# A nanobody interface on a MerR family regulator

The starting design is a nanobody (VHH) modelled against a largely helical site on a MerR family transcriptional regulator from Bacteroidota.

Target sequence: MNTNDLVPVTVLCMHYKIEMSFFYSLEEVGLINLESIEETKFIPSESIGEIEKIIRLQQDLNLNLEAIDVVFNLLNKVSVLQDELQSARNRLQIYERNEYI

Starting nanobody: DVQLQESGGGSVQAGGSLTLSCTASGLPLSLSVMGWYRQAPGKERELIATISSFRNIKYKDSVQGRFIITRDNTGDNTKSTVTLQMNRLKPEDTAVYYCNTRYALSGEETWGQGTRVTVSS

Backbone model:
């Protein structure tokens, strides 16, 4: 693992077309720590994987962090309901198969 | 709703080590801070260490260098496991240790039941 791997936040901003304020909001709430070297902000490369998950949602939907939090809550509810639906379908399929056999 | 499963407490002699584990599940945890607090008898609960979903780590000064917090998130961030490795334990580390999760924006928290750690002289 390269301990010297820092990524300039401006590179992420250019690549994903995201404003610096997004990253400042993450730091303000304690999620990340932006390292400053000669007035340039950096993120450790190890943190980028998790940050990119959030960036993709912002890029696709142009959402602020509060809206992204709502989206994640809704996605979890959908996942739970899909699991419940699949369980109910599996049970129903067993009864329907037994009735016809 | 967030569910917390704690494990790993117990008794050790001074200088020993223990590892606490806490798994959070039930909601997306992508914008969360997880950590450990402790409460000794007759004292207020105190923050020991935190780690965010982006692995931003903070320690209480008195445990810095002795305790190591790590976090592992499952792929869709519906489960997170936080581990606190406690090394070179001292009698003053004796307390009930509580796992905590906090959503970073709302501040909404969930607490574990607590895990007793006893360090004898």
């Amino acid at each position: 693992m390269n301990t010297n791997d820092l990524v300039p936040v401006t590179v992420l901003c250019m690549h994903y077309k995201i404003e610096m304020s997004f990253f400042y909001s993450l730091e303000e709430v304690g999620l990340i720590n932006l390292e400053s070297i000669e007035e340039t902000k950096f993120i450790p490369s190890e943190s980028i994987g998790e940050i990119e998950k959030i960036i993709r949602l912002q890029q696709d939907l142009n959402l602020n962090l509060e809206a992204i939090d709502v989206v994640f809550n809704l996605l979890n509810k959908v996942s739970v309901l899909q699991d419940e639906l699949q369980s109910a379908r599996n049970r129903l399929q067993i009864y329907e198969r037994n009735e016809y056999i | 709703d967030v569910q917390l499963q704690e494990s790993g407490g117990g008794s050790v002699q001074a200088g020993g080590s223990l590892t606490l584990s806490c798994t959070a599940s039930g909601l997306p945890l992508s914008l969360s801070v997880m950590g450990w607090y402790r409460q000794a008898p007759g004292k207020e609960r105190e923050l020991i260490a935190t780690i965010s979903s982006f692995r931003n780590i903070k320690y209480k000064d008195s445990v810095q260098g002795r305790f190591i917090i790590t976090r592992d998130n499952t792929g869709d961030n519906t489960k997170s496991t936080v581990t606190l490795q406690m090394n070179r334990l001292k009698p003053e580390d004796t307390a009930v240790y509580y796992c905590n999760t906090r959503y970073a924006l709302s501040g909404e928290e969930t607490w574990g039941q607590g895990t007793r750690v006893t360090v004898s002289s």

Both chains are numbered sequentially, without an antibody numbering scheme. All structures and effects come from computation, and none has been measured in the laboratory.

In CDR1, P28 lies against target N73 and N76, S30 against target F72, and L31 against target L31, I54 and D69. In CDR2, F54 nestles among target L26, L31, I32, E50, I51 and I54, while S52 and N56 hydrogen-bond to the backbone of target L31 and G30, respectively. CDR3 places A104 on target V29 and L31, and L105 on target V29, L65, E66 and D69. Framework G75 and N77 hydrogen-bond to target K53 and E50.

Each swap alters the nanobody, and each mutant is compared with the reference, the leading design at that point.

## Contacts across the three loops

The mutant P28->Y/A104->I is expected to be a weaker binder than the starting design. It cannot be placed reliably on the target, so its contacts are unknown. Both swaps add bulk where compact residues already touch the target, and either could cause crowding.

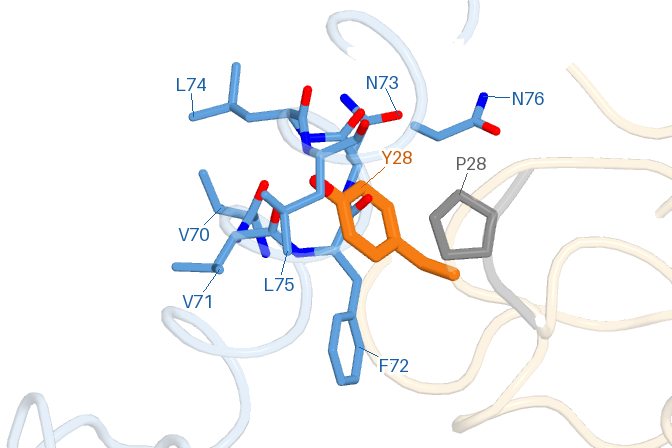
P28->Y is overlaid on the earlier pose near target F72, N73 and N76, with the old side chain gray, the new one orange and target residues blue. Only one of the repeated predictions is pictured each time, with dashes for its possible hydrogen bonds; the text goes by what most predictions agree on, which may be fewer bonds.

With L31->F/V33->E/S52->D, the modelled interaction gets weaker, and no dependable complex emerges. Nanobody V33 and S52 lie by target L31, so the swaps bring acids toward a hydrophobic residue. Aspartate also cannot normally donate a side-chain hydrogen bond as serine can. These are plausible costs, but the effect of F31 cannot be separated from them.

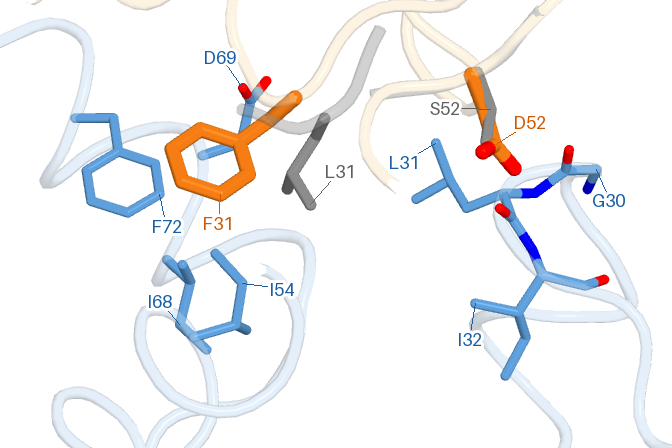
L31->F and S52->D are overlaid on the earlier pose beside target G30, L31, I32 and F72.

S30->Y/S32->N is expected to be a stronger binder and becomes the reference. Where S30 met only target F72, the tyrosine also reaches target I54, and its ring suits both nonpolar side chains. N32 grazes target L31 just as the serine did. The contacts point to Y30, although the two swaps are not tested apart.

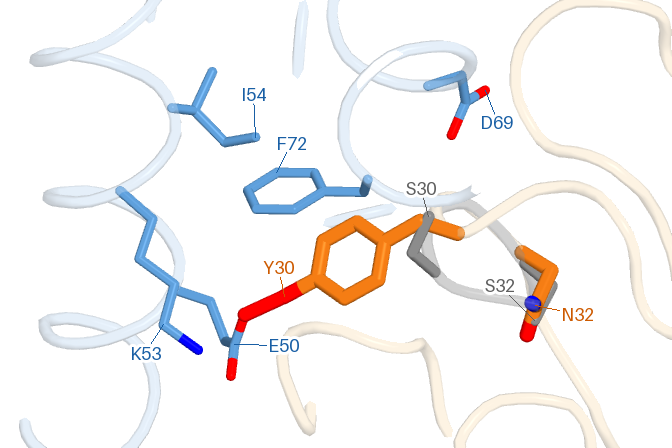
S30->Y and S32->N appear near target I54, D69 and F72, with the old binder overlaid on the new pose.

The modelled interaction gets much weaker with K58->L/L105->T, whose placement is uncertain. In the reference, K58 has no consistent partner on the target, whereas L105 covers target V29, L65 and E66. A shorter, more polar threonine probably covers this patch less well, though an effect from position 58 remains possible.

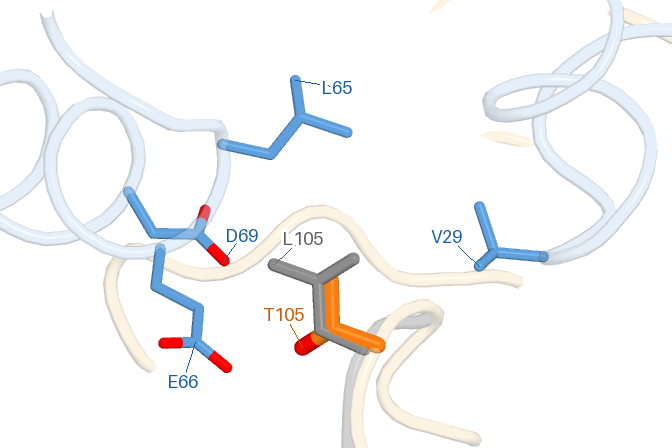
L105->T is overlaid on the earlier pose beside target V29, L65, E66 and D69.

L29->D/L105->R is likewise expected to be a much weaker binder, with no trustworthy binding geometry. Nanobody L29 makes no lasting target contact here. Arginine at 105 might seem suited to target E66, but it replaces a leucine that also lies on target V29 and L65. Both mutants at 105 are consistent with a preference for a nonpolar side chain.

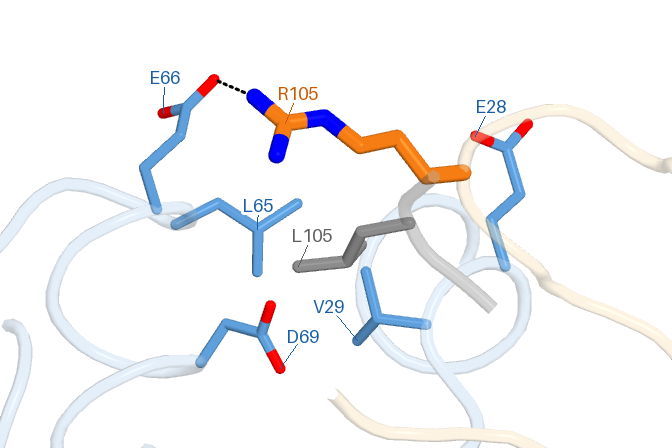
L105->R is shown with target E28, V29, L65, E66 and D69.

## CDR2 position 54 and the CDR1 loop

For Y30->S/N32->A/F54->L, the modelled interaction gets weaker. Serine gives up the tyrosine's contact with target I54 and only brushes target F72 and N73, while A32 stays marginal. L54 keeps the phenylalanine's contacts except for target I51. New contacts from nanobody L31 to target F72 and from nanobody R55 to target E46 evidently do not compensate.

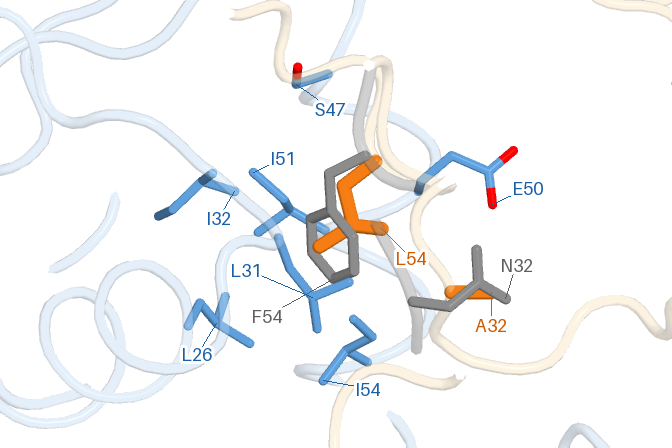
F54->L and N32->A are shown with target L26, L31, I32, I51 and I54.

Y30->S/F54->L leaves the modelled interaction about unchanged, and the reference stays. Positions 30 and 54 lose the same contacts as before, but the nanobody repositions, bringing its P28 onto target N76 and its L31 onto target F72. This mutant differs from the previous one only by keeping N32, so alanine appears less favorable in this background. The faint contact at 32 does not explain why.

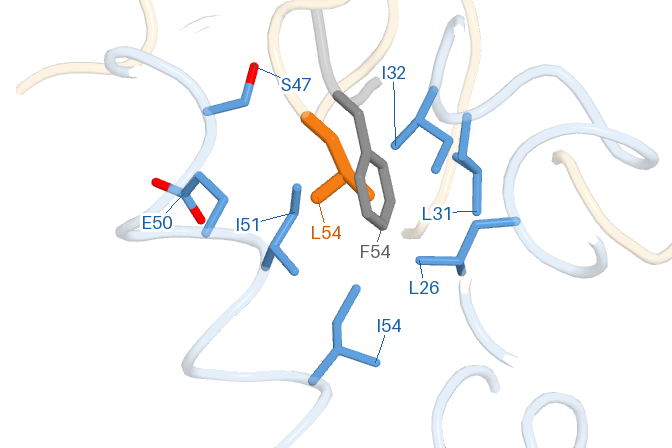
F54->L is shown among target L26, L31, I32, E50, I51 and I54.

The mutant Y30->T/F54->Y is expected to be a much weaker binder, and its position on the target is unresolved. Threonine removes the ring that lay on target I54 and F72. Tyrosine at 54 adds a hydroxyl among mostly nonpolar target residues, where it may lack room or a hydrogen-bond partner.

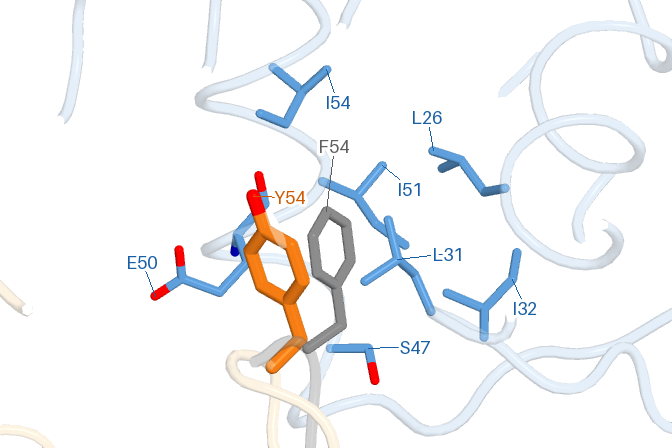
F54->Y is overlaid on the earlier pose among target L26, L31, I32, I51 and I54.

With L29->V/Y30->H/R102->P, the modelled interaction gets far weaker and no reliable complex forms. Histidine offers target I54 and F72 a smaller, more polar ring. Nanobody L29 and R102 have little contact to lose, but proline restricts the backbone and could distort CDR3. The loss cannot be assigned to one swap.

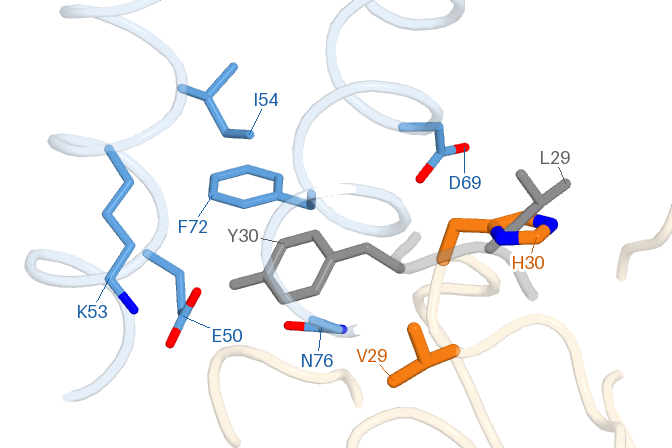
Y30->H and L29->V are overlaid on the earlier pose near target I54, D69, F72 and N76.

F54->Y/K58->R is expected to be a far weaker binder, again without a credible placement. The swap at 58 conserves charge at a residue with no regular target contact. Suspicion therefore falls on Y54, now shared by two large losses, and on its hydroxyl in the hydrophobic recess by target L31 and I54.

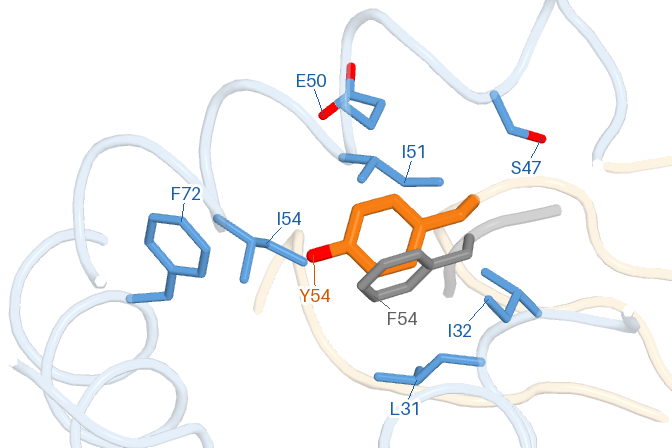
F54->Y is shown with target L31, I32, I51, I54 and F72.

The modelled interaction also gets much weaker with P28->L/L31->H, for which no contacts can be trusted. P28 does not consistently touch the target in this reference, but nanobody L31 sits against target L31, I54, L65 and D69. Burying a polar histidine on that mostly aliphatic surface is a likely cost, and losing proline may also alter the loop.

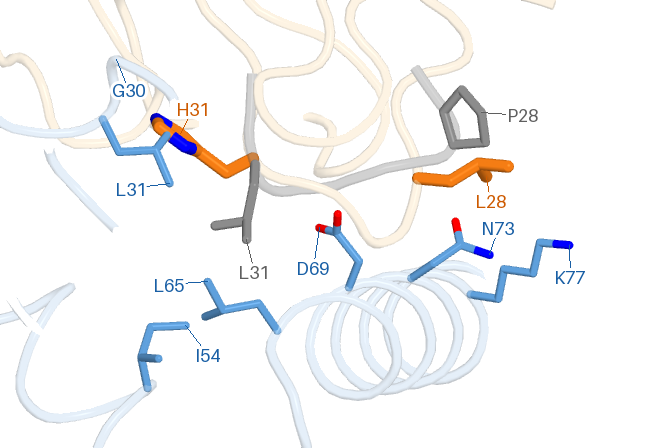
L31->H and P28->L are overlaid on the earlier pose near target L31, I54, L65, D69 and N73.

## The CDR1 and CDR2 face

P28->Y/L31->F/N56->F is expected to be a stronger binder and takes over as the reference. F31 keeps the leucine's partners, adds target I68 and F72, and hydrogen-bonds through its backbone to target D69. F56 extends beyond the asparagine's partners, target L31 and I32, to reach target N33, I43, P44 and S47. Both rings thus cover additional nonpolar surface.

The nanobody settles differently, with the backbones of Y28 and I57 bonding to target N73 and N33, respectively, while F54 loses its backbone bond to target S47. No single swap can be credited. Y28 and F31 each appeared earlier in a mutant predicted to be weaker, which shows that a combination's outcome need not apply to its members.

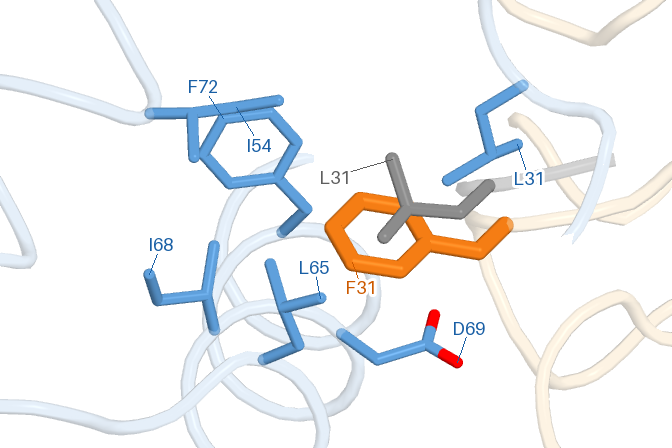
L31->F is shown against target L31, I54, L65, I68, D69 and F72.

With N32->S/F54->L, the modelled interaction gets stronger, and both swaps are carried into the new reference. Position 32 returns to its original serine and still just skims target L31. F54 had by now narrowed its contacts to target L31 and I54, and leucine retains both. The smaller side chain may suit the new arrangement, but the unchanged contacts do not account for the gain.

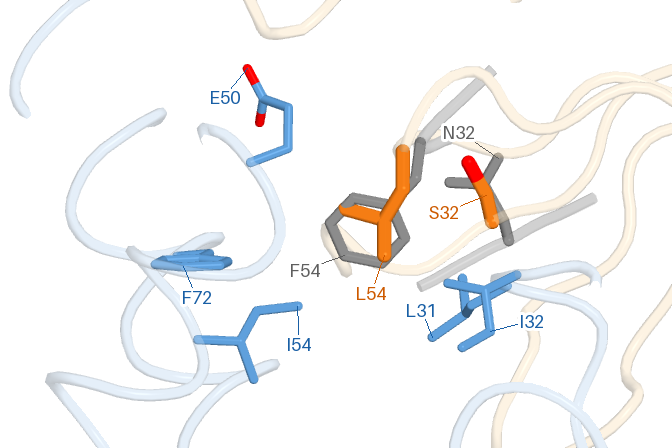
F54->L and N32->S are shown near target L31, I32, I54 and F72.

## CDR1 positions 29 to 33

L29->D/V33->I is expected to bind about as well as the reference, which is retained. Aspartate keeps the leucine's contact with target D69 but brings like charges together, and isoleucine rests on target G30 as valine did. Nanobody K58 loses touch with target N33. The possible repulsion carries no evident net cost, perhaps because the site is exposed to water.

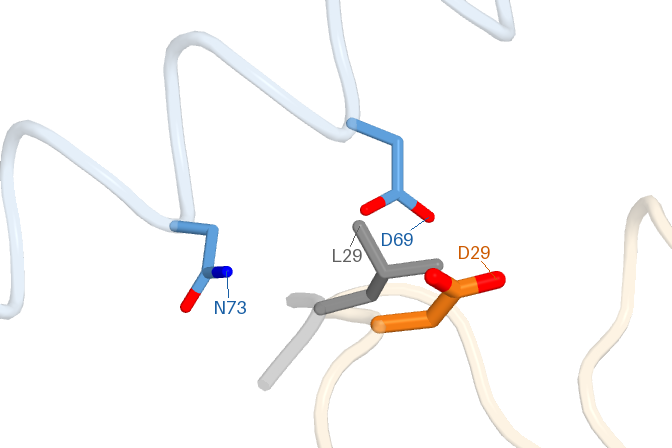
L29->D is shown beside target D69 and N73.

The modelled interaction gets much weaker with Y30->S/V33->I. In the reference, Y30 lies against target F72 and N73 and bonds through its backbone to target D69, whereas serine only grazes these residues. I33 preserves the contact with target G30, so the missing ring is the likelier cause. Serine at 30 was tolerated alongside F54->L in the earlier arrangement, suggesting that the ring's value depends on context.

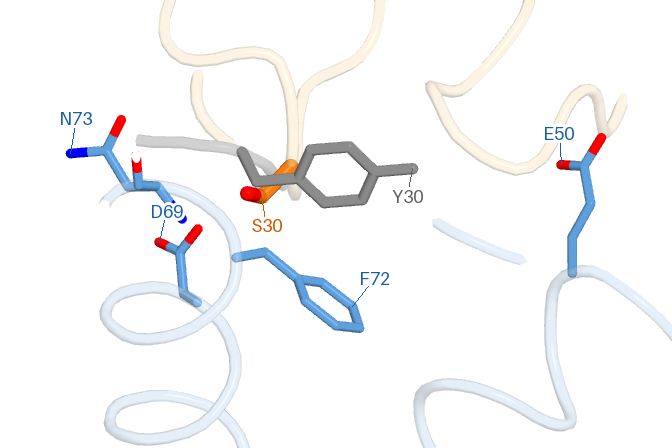
Y30->S is shown with target E50, D69, F72 and N73.

L29->D/Y30->S/V33->I is expected to be a weaker binder than the reference. Here S30 keeps the bond to target D69, touches target F72 and bonds to the backbone of target N73, but nanobody Y28 loses its own bond to that asparagine. Comparison with L29->D/V33->I isolates Y30->S as the cost. D29 softens the loss seen with Y30->S/V33->I despite its proximity to target D69, possibly by changing how the loop sits.

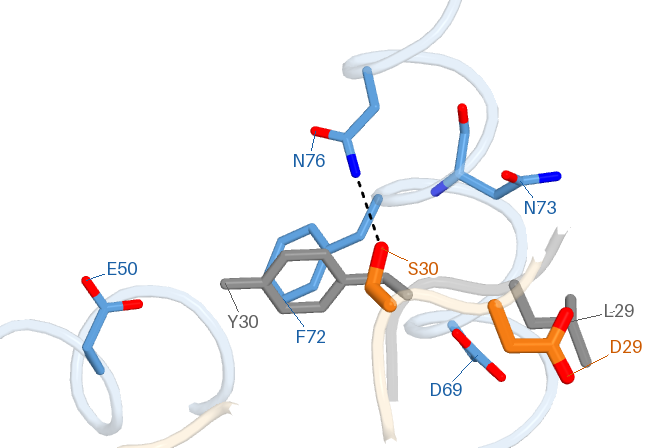
Y30->S and L29->D are shown near target D69, F72, N73 and N76.

## The surface around target L31

For Y28->T/F31->I/F56->N, the modelled interaction gets far weaker, and the complex is no longer well defined. The swaps remove the ring spanning target L31, I54, I68 and F72 and the ring reaching target I32, P44 and I51. They may also disturb the bond from the Y28 backbone to target N73. The result supports these aromatic residues as a group without ranking them.

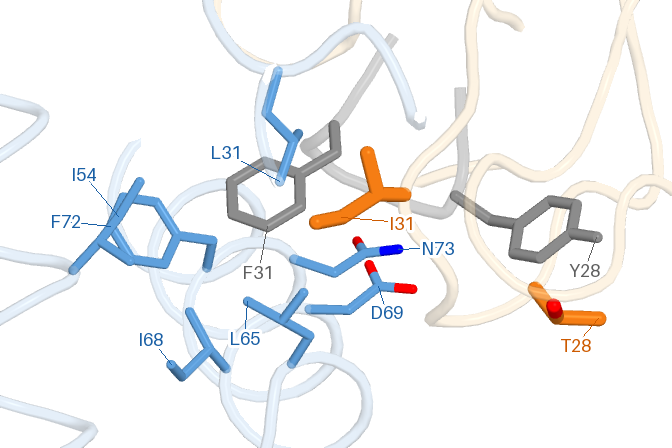
F31->I and Y28->T are shown with target L31, I54, I68, F72 and N73.

S32->R/S52->I is expected to be a much weaker binder and has no reliable placement. Isoleucine lacks the hydroxyl with which S52 can bond to the backbone of target L31, and arginine puts a long, charged side chain near the same leucine. As with the earlier mutant carrying D52, the outcome fits a need for a small hydrogen-bond donor at 52.

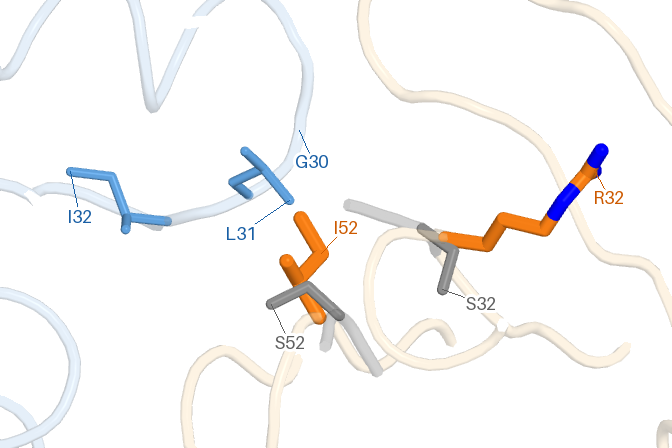
S52->I and S32->R are overlaid on the earlier pose beside target G30, L31 and I32.

The modelled interaction gets much weaker with L54->W/R102->S, leaving the binding geometry in doubt. Tryptophan may be too large for the space leucine occupies against target L31 and I54. Serine is probably too short to keep the bond that R102 now makes to the backbone of target V29. Either could explain the loss.

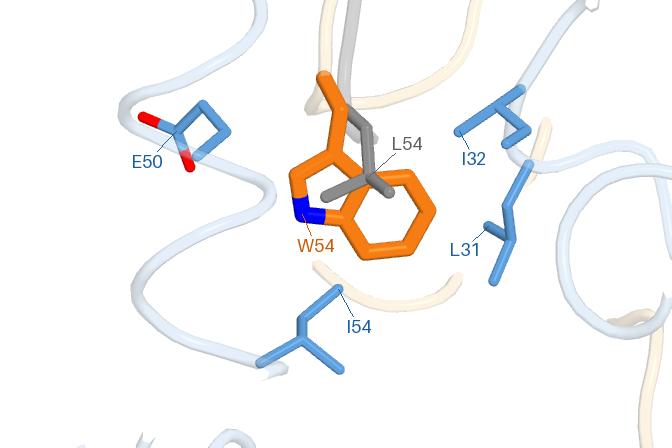
L54->W is overlaid on the earlier pose near target L31, I32, E50 and I54.

## The resulting interface

The best design overall carries P28->Y/S30->Y/L31->F/F54->L/N56->F. It is expected to be a much stronger binder than the starting design, although confidence in its modelled interface is only moderate.

Final nanobody: DVQLQESGGGSVQAGGSLTLSCTASGLYLYFSVMGWYRQAPGKERELIATISSLRFIKYKDSVQGRFIITRDNTGDNTKSTVTLQMNRLKPEDTAVYYCNTRYALSGEETWGQGTRVTVSS

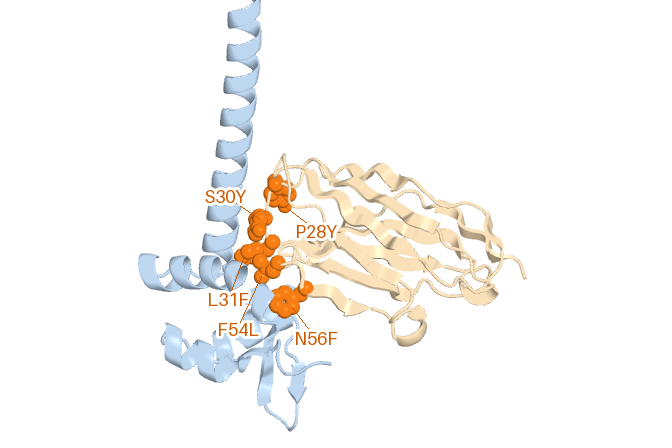
The whole final complex is shown with the target pale blue, the nanobody pale orange and the side chains that differ from the start as orange spheres.

The predictions favor broad hydrophobic coverage of target L31 and its surroundings. On the nanobody, that means phenylalanine at 31 for target I54, I68 and F72, tyrosine at 30 against target F72, and phenylalanine at 56 reaching target I32, P44 and I51. Position 54 suits leucine or phenylalanine, with leucine in the preferred combination, and L105 covers target V29 and L65. Hydrogen bonds accompany this packing, from the backbones of nanobody Y28, Y30, F31 and I57 to target N73, D69 and N33, and from nanobody S52 and R102 to the target backbone.

Positions 29 and 33 appear more permissive, and 32 is best left small and polar. The predictions argue against polar or charged replacements at 31 and 105, tyrosine or tryptophan at 54, shrinking Y30 in the final arrangement, and giving up S52 or R102. Most of these preferences are inferred from combined swaps, and the support for Y30 is the most direct.